The target is a DUF2007 domain-containing protein from Roseibacillus.

Target sequence: MKELFRHHDHAKVGLLESILTEAGIEIFLRNRNLTMSGLSEIPIPEFYPAICVVNEEDEERALQIVSTFLEDEKRPLGEDWTCPSCKESVPDSMSECWNCQTAAEPVG

Starting nanobody, numbered sequentially along the chain: QVQLVESGGGSVQAGGSLRLSCVASGDTSYILLMGWFRQAPGKEREGVAALSTYDGSTYYADSVKGRFTVSLDNAKNTVYLQMNSLKPEDTALYYCAAAEEYLPGSLRPSLWDYWGQGTQVTVSA

In silico complex, binder last:
């Protein structure tokens, strides 16, 4: 059994548990019932809810499902852009191309 | 808000070594992964190495496995990348990154939350 995903947000972990279960992947959730009373103000990763994949053959598929969910969650904020001048892929965090310093085109 | 500042980049001959450092500051209490990415001209940004701040697990791209070592100094909030046996194809802008999700073995840039500005590494033939 391998730990696949750990995060302090119980709602996010619970949603992923549901998604994985609906996909037919057997999982085990660690720390499901730990209350955050008194600890909710102090982040302690050992107490975060964690999803474990029971069957080793499901690990890669489960990782793909979780990765797709996280990418969709972050999509509006973080897609790379293509430099119109040199065609290099540029991280969203940069307002100029790292290769040729062409500014990102305004959207819309 | 998490700030990441890289240092230690530079020029070196093939076969040489460099050590990159990344200091994390700000609201770092939720960080579960720290790692290194790189981007060379004509290539996509690619993951190099990652380390879990929670259990110390490490993950490496196949292209650097055995040559690069990622490590963490919790007392200094600093992640390191020791790069040995450097090759010209290791030439790139190296980024420090951090994530609040634990997702083992994931070196996909889209899954990482915070990014540094990068430090240049150049390896001459």

Every structure and outcome here reflects a prediction model's view of the interface, and none is a laboratory measurement.

The first mutant, P104→I in the binder's CDR3, is favored by the calculation. Proline rests against target L4, but it has no amide hydrogen to donate. Isoleucine keeps that contact, reaches target K2 and forms a backbone-to-backbone hydrogen bond with L4, while binder Y102 gains packing against target L4 and F5. The likely explanation is that a β-branched residue with a free NH pairs better with this target strand. The mutant becomes the parent, the design on which further swaps are made.

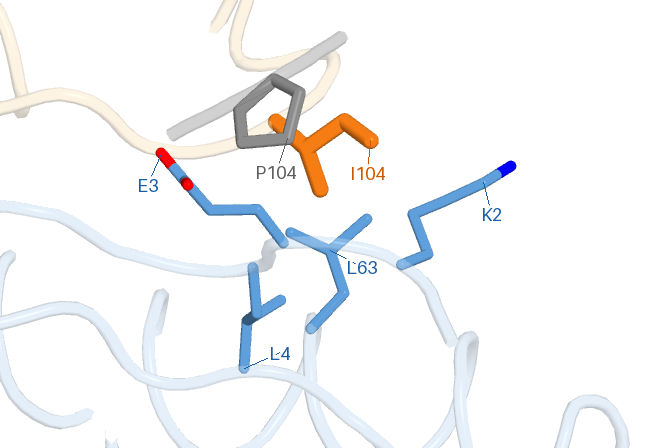
P104→I beside target K2, E3, L4 and L63, with the old side chain gray, the new one orange and target residues blue. The close-ups each come from a single predicted structure, whose polar contacts are dashed; a bond that most other predictions lack is treated as absent in the text.

With S29→L in CDR1, the calculation shows no real preference. Serine and leucine both lie against P43 in a target loop, and the larger, more hydrophobic side chain finds no additional partner. The parent keeps S29.

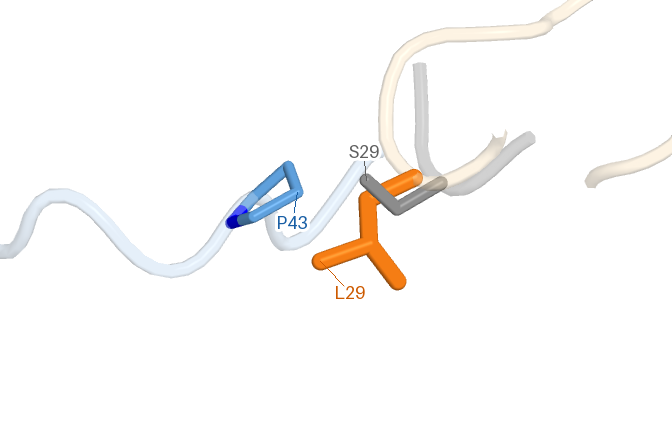
S29→L next to target P43.

L103→I + R108→K + S110→E, all in CDR3, is disfavored. In the parent, L103 nestles among target L4, F5, L63, V66 and S67, where strand meets helix. Binder R108 forms a salt bridge with target E71, and binder S110 donates a hydrogen bond to the same glutamate. The mutant cannot be placed reliably on the target. Branching closer to the backbone at 103 might fit poorly, or E110 might repel E71, but the effects cannot be separated.

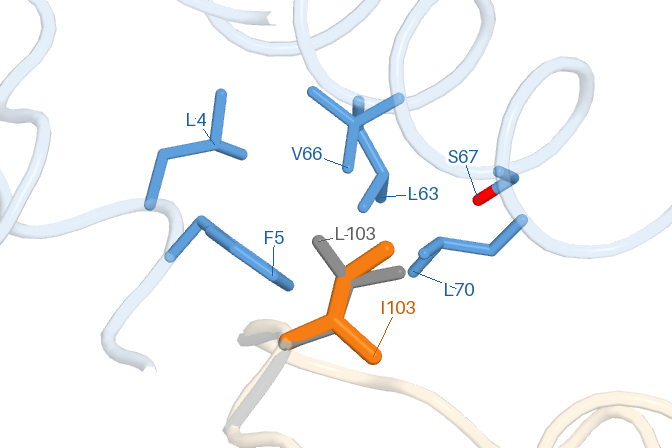
L103→I with target L4, F5, L63, V66, S67 and L70.

The calculation also disfavors Y30→I + S110→T + L111→Y. The parent's Y30, in CDR1, touches target H8 and P43. Its L111 lies along the target helix at S67, L70 and E71, with a backbone hydrogen bond to K74. No dependable binding geometry emerges for the mutant, and this result alone cannot say which swap is responsible.

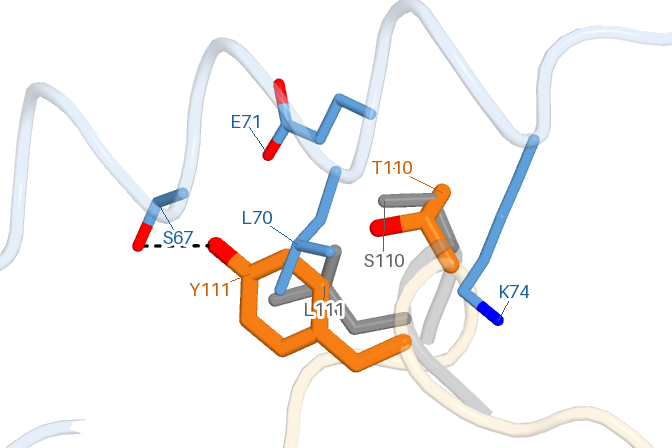
L111→Y and S110→T near target S67, L70, E71 and K74.

Y54→E + L103→Y + R108→P is strongly disfavored. The parent's Y54, in CDR2, hydrogen-bonds to target R6 and packs against P45 and E46, so a glutamate here could meet a like charge as well as an opposite one. Tyrosine asks for more room at the largely nonpolar site of L103, and proline removes the charge at 108. Any of these could hurt, and the predicted complex is too uncertain to distinguish them.

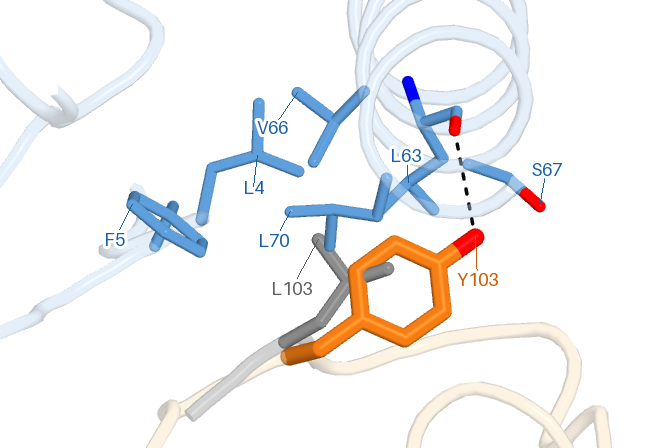
L103→Y among target L4, F5, L63, V66, S67 and L70.

Taken alone, R108→P is disfavored, though less severely than the triple mutant. The parent's arginine hydrogen-bonds to target Q64, touches S67 and pairs with E71. Proline can supply neither the charge nor the hydrogen bond, and it restricts the loop's backbone. The model again settles on no reliable arrangement, so lost charge and altered loop shape both remain possible causes.

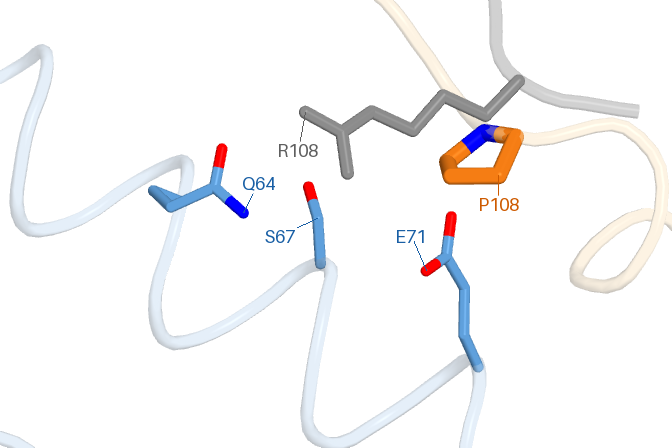
R108→P beside target Q64, S67 and E71.

E101→D, which shortens a CDR3 side chain by one methylene, is favored by the calculation. Aspartate preserves the salt bridges to target K12 and K74 and the packing on F5, although it too sits near the like-charged E73. It now hydrogen-bonds to target H7, which glutamate only leaned on, and it touches L70. The shorter arm plausibly holds the carboxylate more precisely among these partners. Although binder R108 loses touch with target Q64 and S67, this mutant becomes the parent.

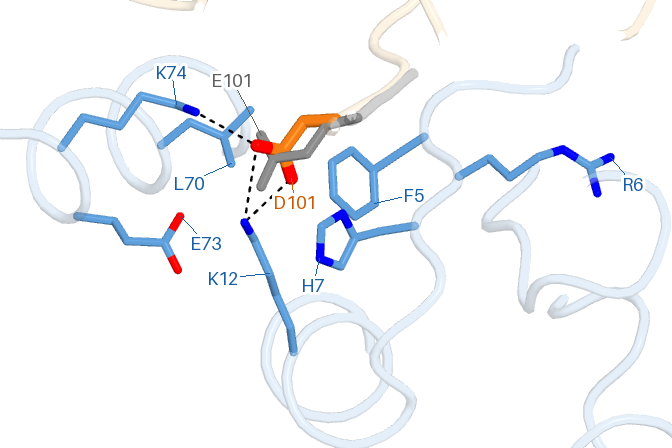
E101→D with target F5, R6, H7, K12, L70, E73 and K74.

The calculation is indifferent to T28→I in CDR1. Neither threonine nor isoleucine makes a lasting contact with the target, so the added hydrophobic surface has no evident partner. The parent is unchanged.

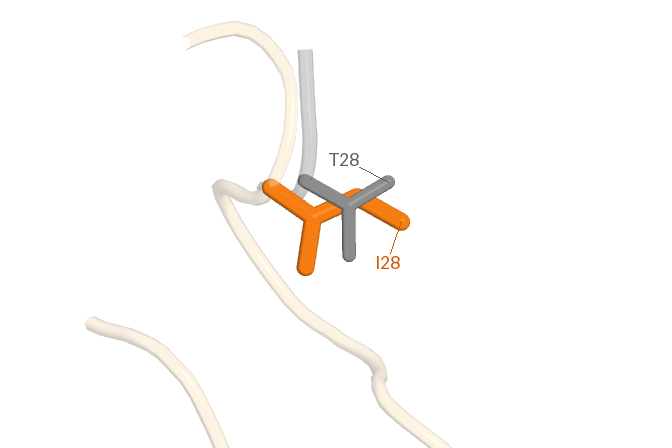
T28→I, with no target residue close enough to be drawn.

Y54→V in CDR2 comes out favored. The parent's tyrosine hydrogen-bonds to target E3 and R6 and packs on R6 and P45. Valine gives up the hydrogen bonds and simply rests against R6 and E46. The contacts do not readily explain the gain, though a compact side chain may be easier to accommodate here. Evidently a modelled hydrogen bond is not always worth preserving. V54 is carried forward.

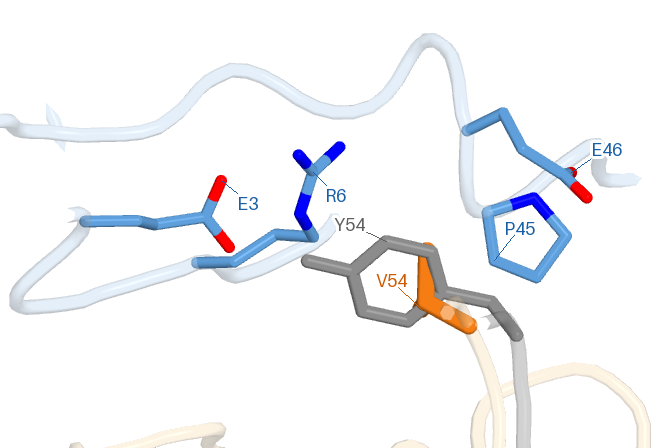
Y54→V near target E3, R6, P45 and E46.

Trimming CDR3 with L111→A is disfavored by the calculation. Leucine covers L70 and E71 on the target helix, whereas alanine offers only a backbone hydrogen bond to K74. Farther away, binder framework residues Q39 and P41 lose contact with target W98. A methyl group seems too small to fill the site, and the distant losses suggest that the two proteins may also sit differently against each other.

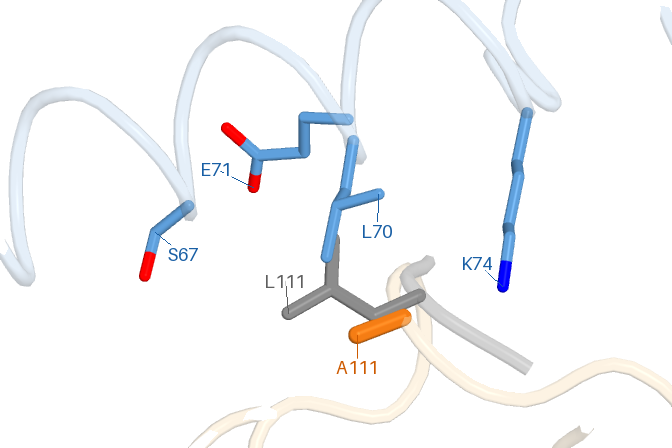
L111→A beside target S67, L70, E71 and K74.

R108→K is neither favored nor disfavored. Lysine retains the salt bridge to target E71 but drops the hydrogen bond that arginine makes to S67 in this parent, and binder V54 slips off target E46. Set beside the proline result, this suggests that a flexible, positively charged residue is enough. R108 stays in the parent.

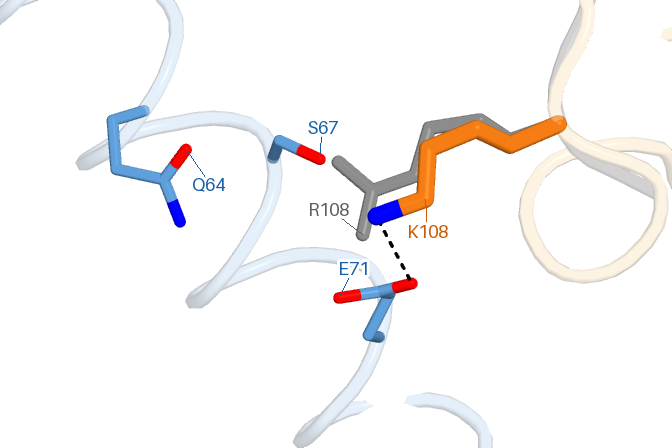
R108→K facing target Q64, S67 and E71.

The calculation favors T28→I + S106→N + R108→K. Binder positions 28 and 106 have no persistent target contact before or after, and K108 again keeps only the salt bridge to target E71. The contacts therefore leave the gain unexplained. T28→I and R108→K were each neutral alone, but S106→N has not been isolated, so its own effect cannot be told from that of the combination. All three swaps enter the parent.

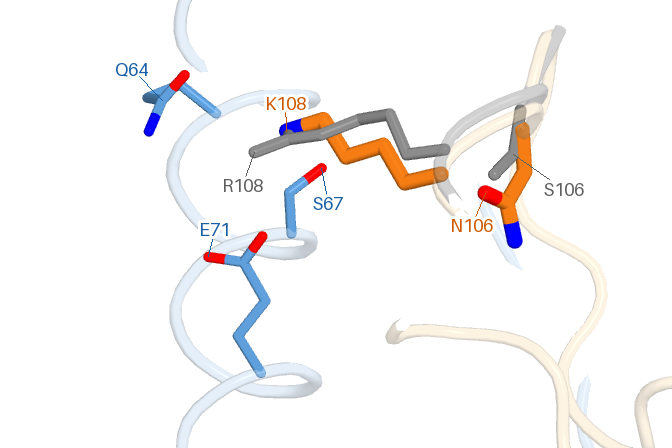
R108→K and S106→N with target Q64, S67 and E71.

L111→Y is strongly disfavored. Yet tyrosine keeps leucine's packing on target L70 and E71, extends to S67 and hydrogen-bonds to that residue's backbone, while binder L103 gains contact with L70. The added contacts do not account for the outcome. Since alanine also fares poorly, a reasonable inference is that the site suits a medium-sized aliphatic group. This swap may also have contributed to the earlier setback with Y30→I + S110→T + L111→Y.

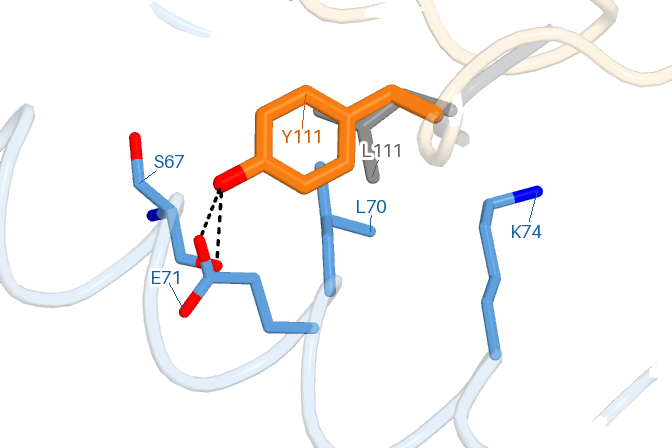
L111→Y against target S67, L70, E71 and K74.

S110→T leaves the calculation essentially unmoved. In this parent the serine only grazes target E71 and K74, and threonine does the same. An extra methyl group at the rim of the interface appears to matter little, and S110 is retained.

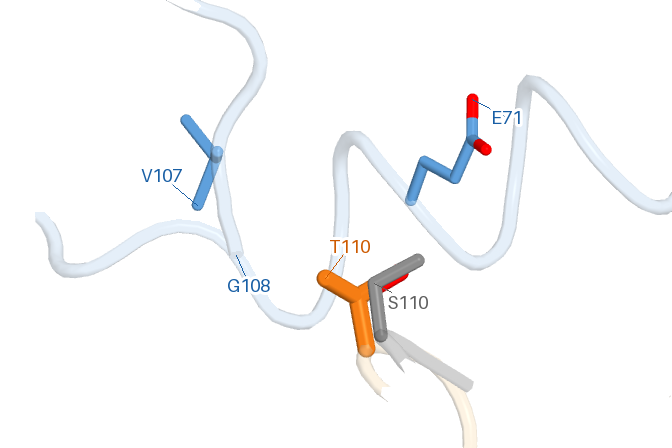
S110→T with the target's E71, V107 and G108.

L32→F + S110→R + L111→E is heavily disfavored by the calculation, which yields no trustworthy complex. The parent's L32, in CDR1, fits against target R6, P45 and Y48, where a phenyl ring might be crowded. Binder position 110 goes from a marginal contact to a long, charged side chain. Glutamate at 111 would replace leucine's packing with a negative charge beside target L70 and E71. That swap is a chemically plausible suspect, but none of the three is isolated.

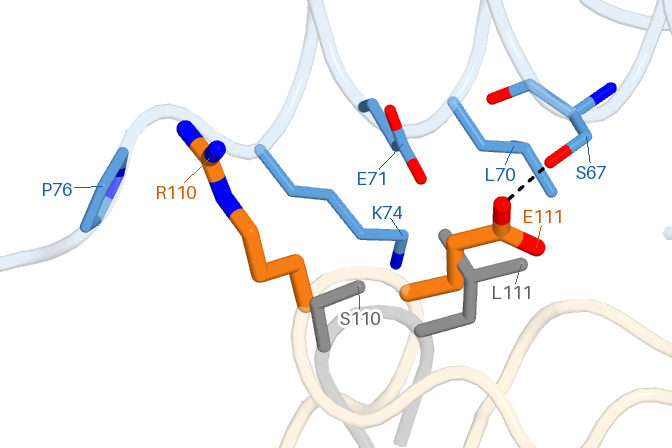
L111→E and S110→R near target S67, L70, E71, K74 and P76.

For S110→H, the verdict is no appreciable change. Histidine packs against target E71, which serine merely brushes, but the closer contact brings no predicted benefit. As with threonine, the position looks tolerant, and the parent stands.

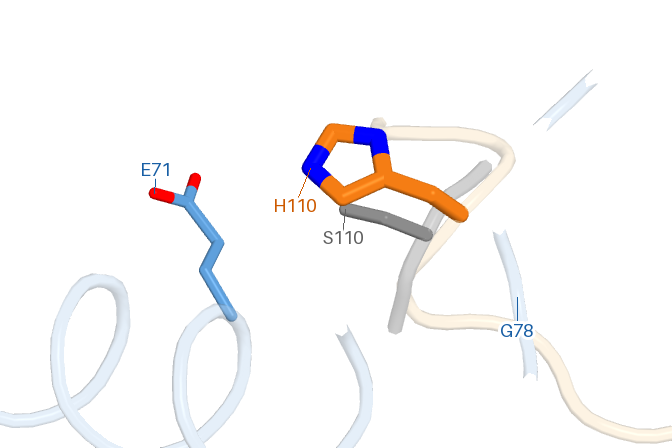
S110→H with target E71 and G78.

The calculation disfavors L32→I, although the two residues are isomers. Isoleucine touches the same target residues, R6, P45 and Y48. The differences lie nearby in CDR1, where S29 loses its backbone hydrogen bond to target Y48 and Y30 gains contact with target P43. Branching at the β-carbon may nudge the loop into a less suitable position. L32 is kept.

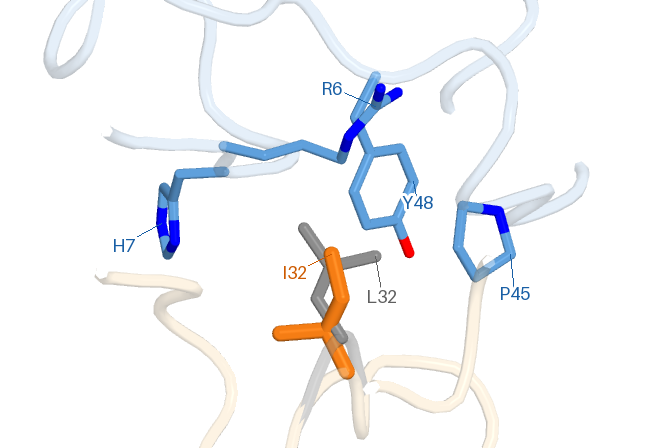
L32→I among target R6, H7, P45 and Y48.

Y30→I is about level with the parent. Tyrosine lies against target H8 and Y48, while isoleucine touches only H8. The aromatic ring and its contact with Y48 thus seem dispensable, but the swap offers no advantage and is not adopted.

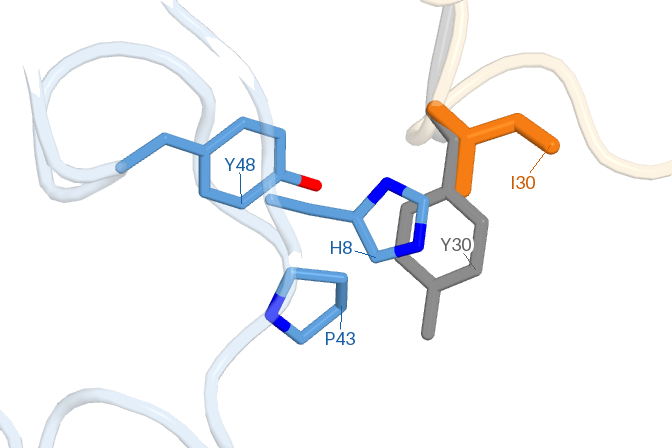
Y30→I near target H8, P43 and Y48.

The best design is therefore the standing parent, T28→I + Y54→V + E101→D + P104→I + S106→N + R108→K. The calculation strongly favors it over the starting nanobody and predicts its interface with confidence.

Final sequence: QVQLVESGGGSVQAGGSLRLSCVASGDISYILLMGWFRQAPGKEREGVAALSTVDGSTYYADSVKGRFTVSLDNAKNTVYLQMNSLKPEDTALYYCAAAEDYLIGNLKPSLWDYWGQGTQVTVSA

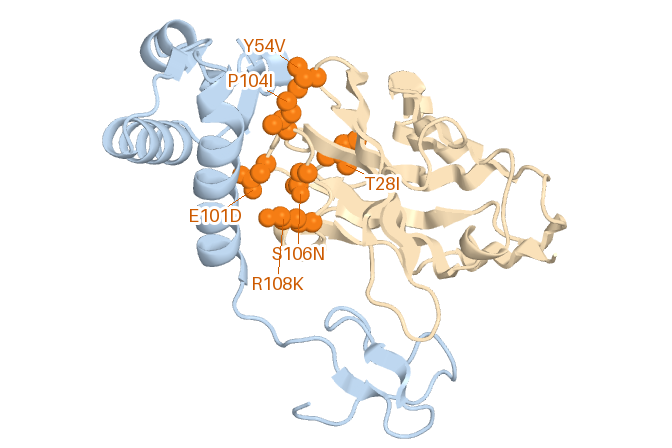
The whole final complex, with the target pale blue, the binder pale orange and the side chains that differ from the start shown as orange spheres.

The predictions favor a binder whose CDR3 pairs with the target's N-terminal strand and covers the neighboring helix. Binder Y102 and I104 make backbone hydrogen bonds to target R6 and L4, and isoleucine is preferred to proline at 104. Binder L103 packs against target L4, L63, V66 and S67. It was replaced only in combinations, all disfavored, so leucine is the cautious choice. At binder position 111, leucine against target L70 and E71 is preferred to both the smaller alanine and the larger tyrosine.

Around this core, the predictions favor complementary charges. Aspartate is preferred to glutamate at binder position 101, facing target H7, K12 and K74. Lysine or arginine serves at 108, opposite target E71, and the unaltered binder D113 also pairs with K74. Outside CDR3, leucine is favored over isoleucine at 32 and valine over tyrosine at 54. The modelled framework contacts with target E88, S89, P91, M94 and W98 were never probed directly.

Binder positions 28, 29, 30 and 110 tolerate the single swaps tried but gain nothing from them. On these predictions, the things to avoid are proline at 104 or 108, a marked change of size at 111, β-branching at 32, and the assumption that more contacts must mean a better design.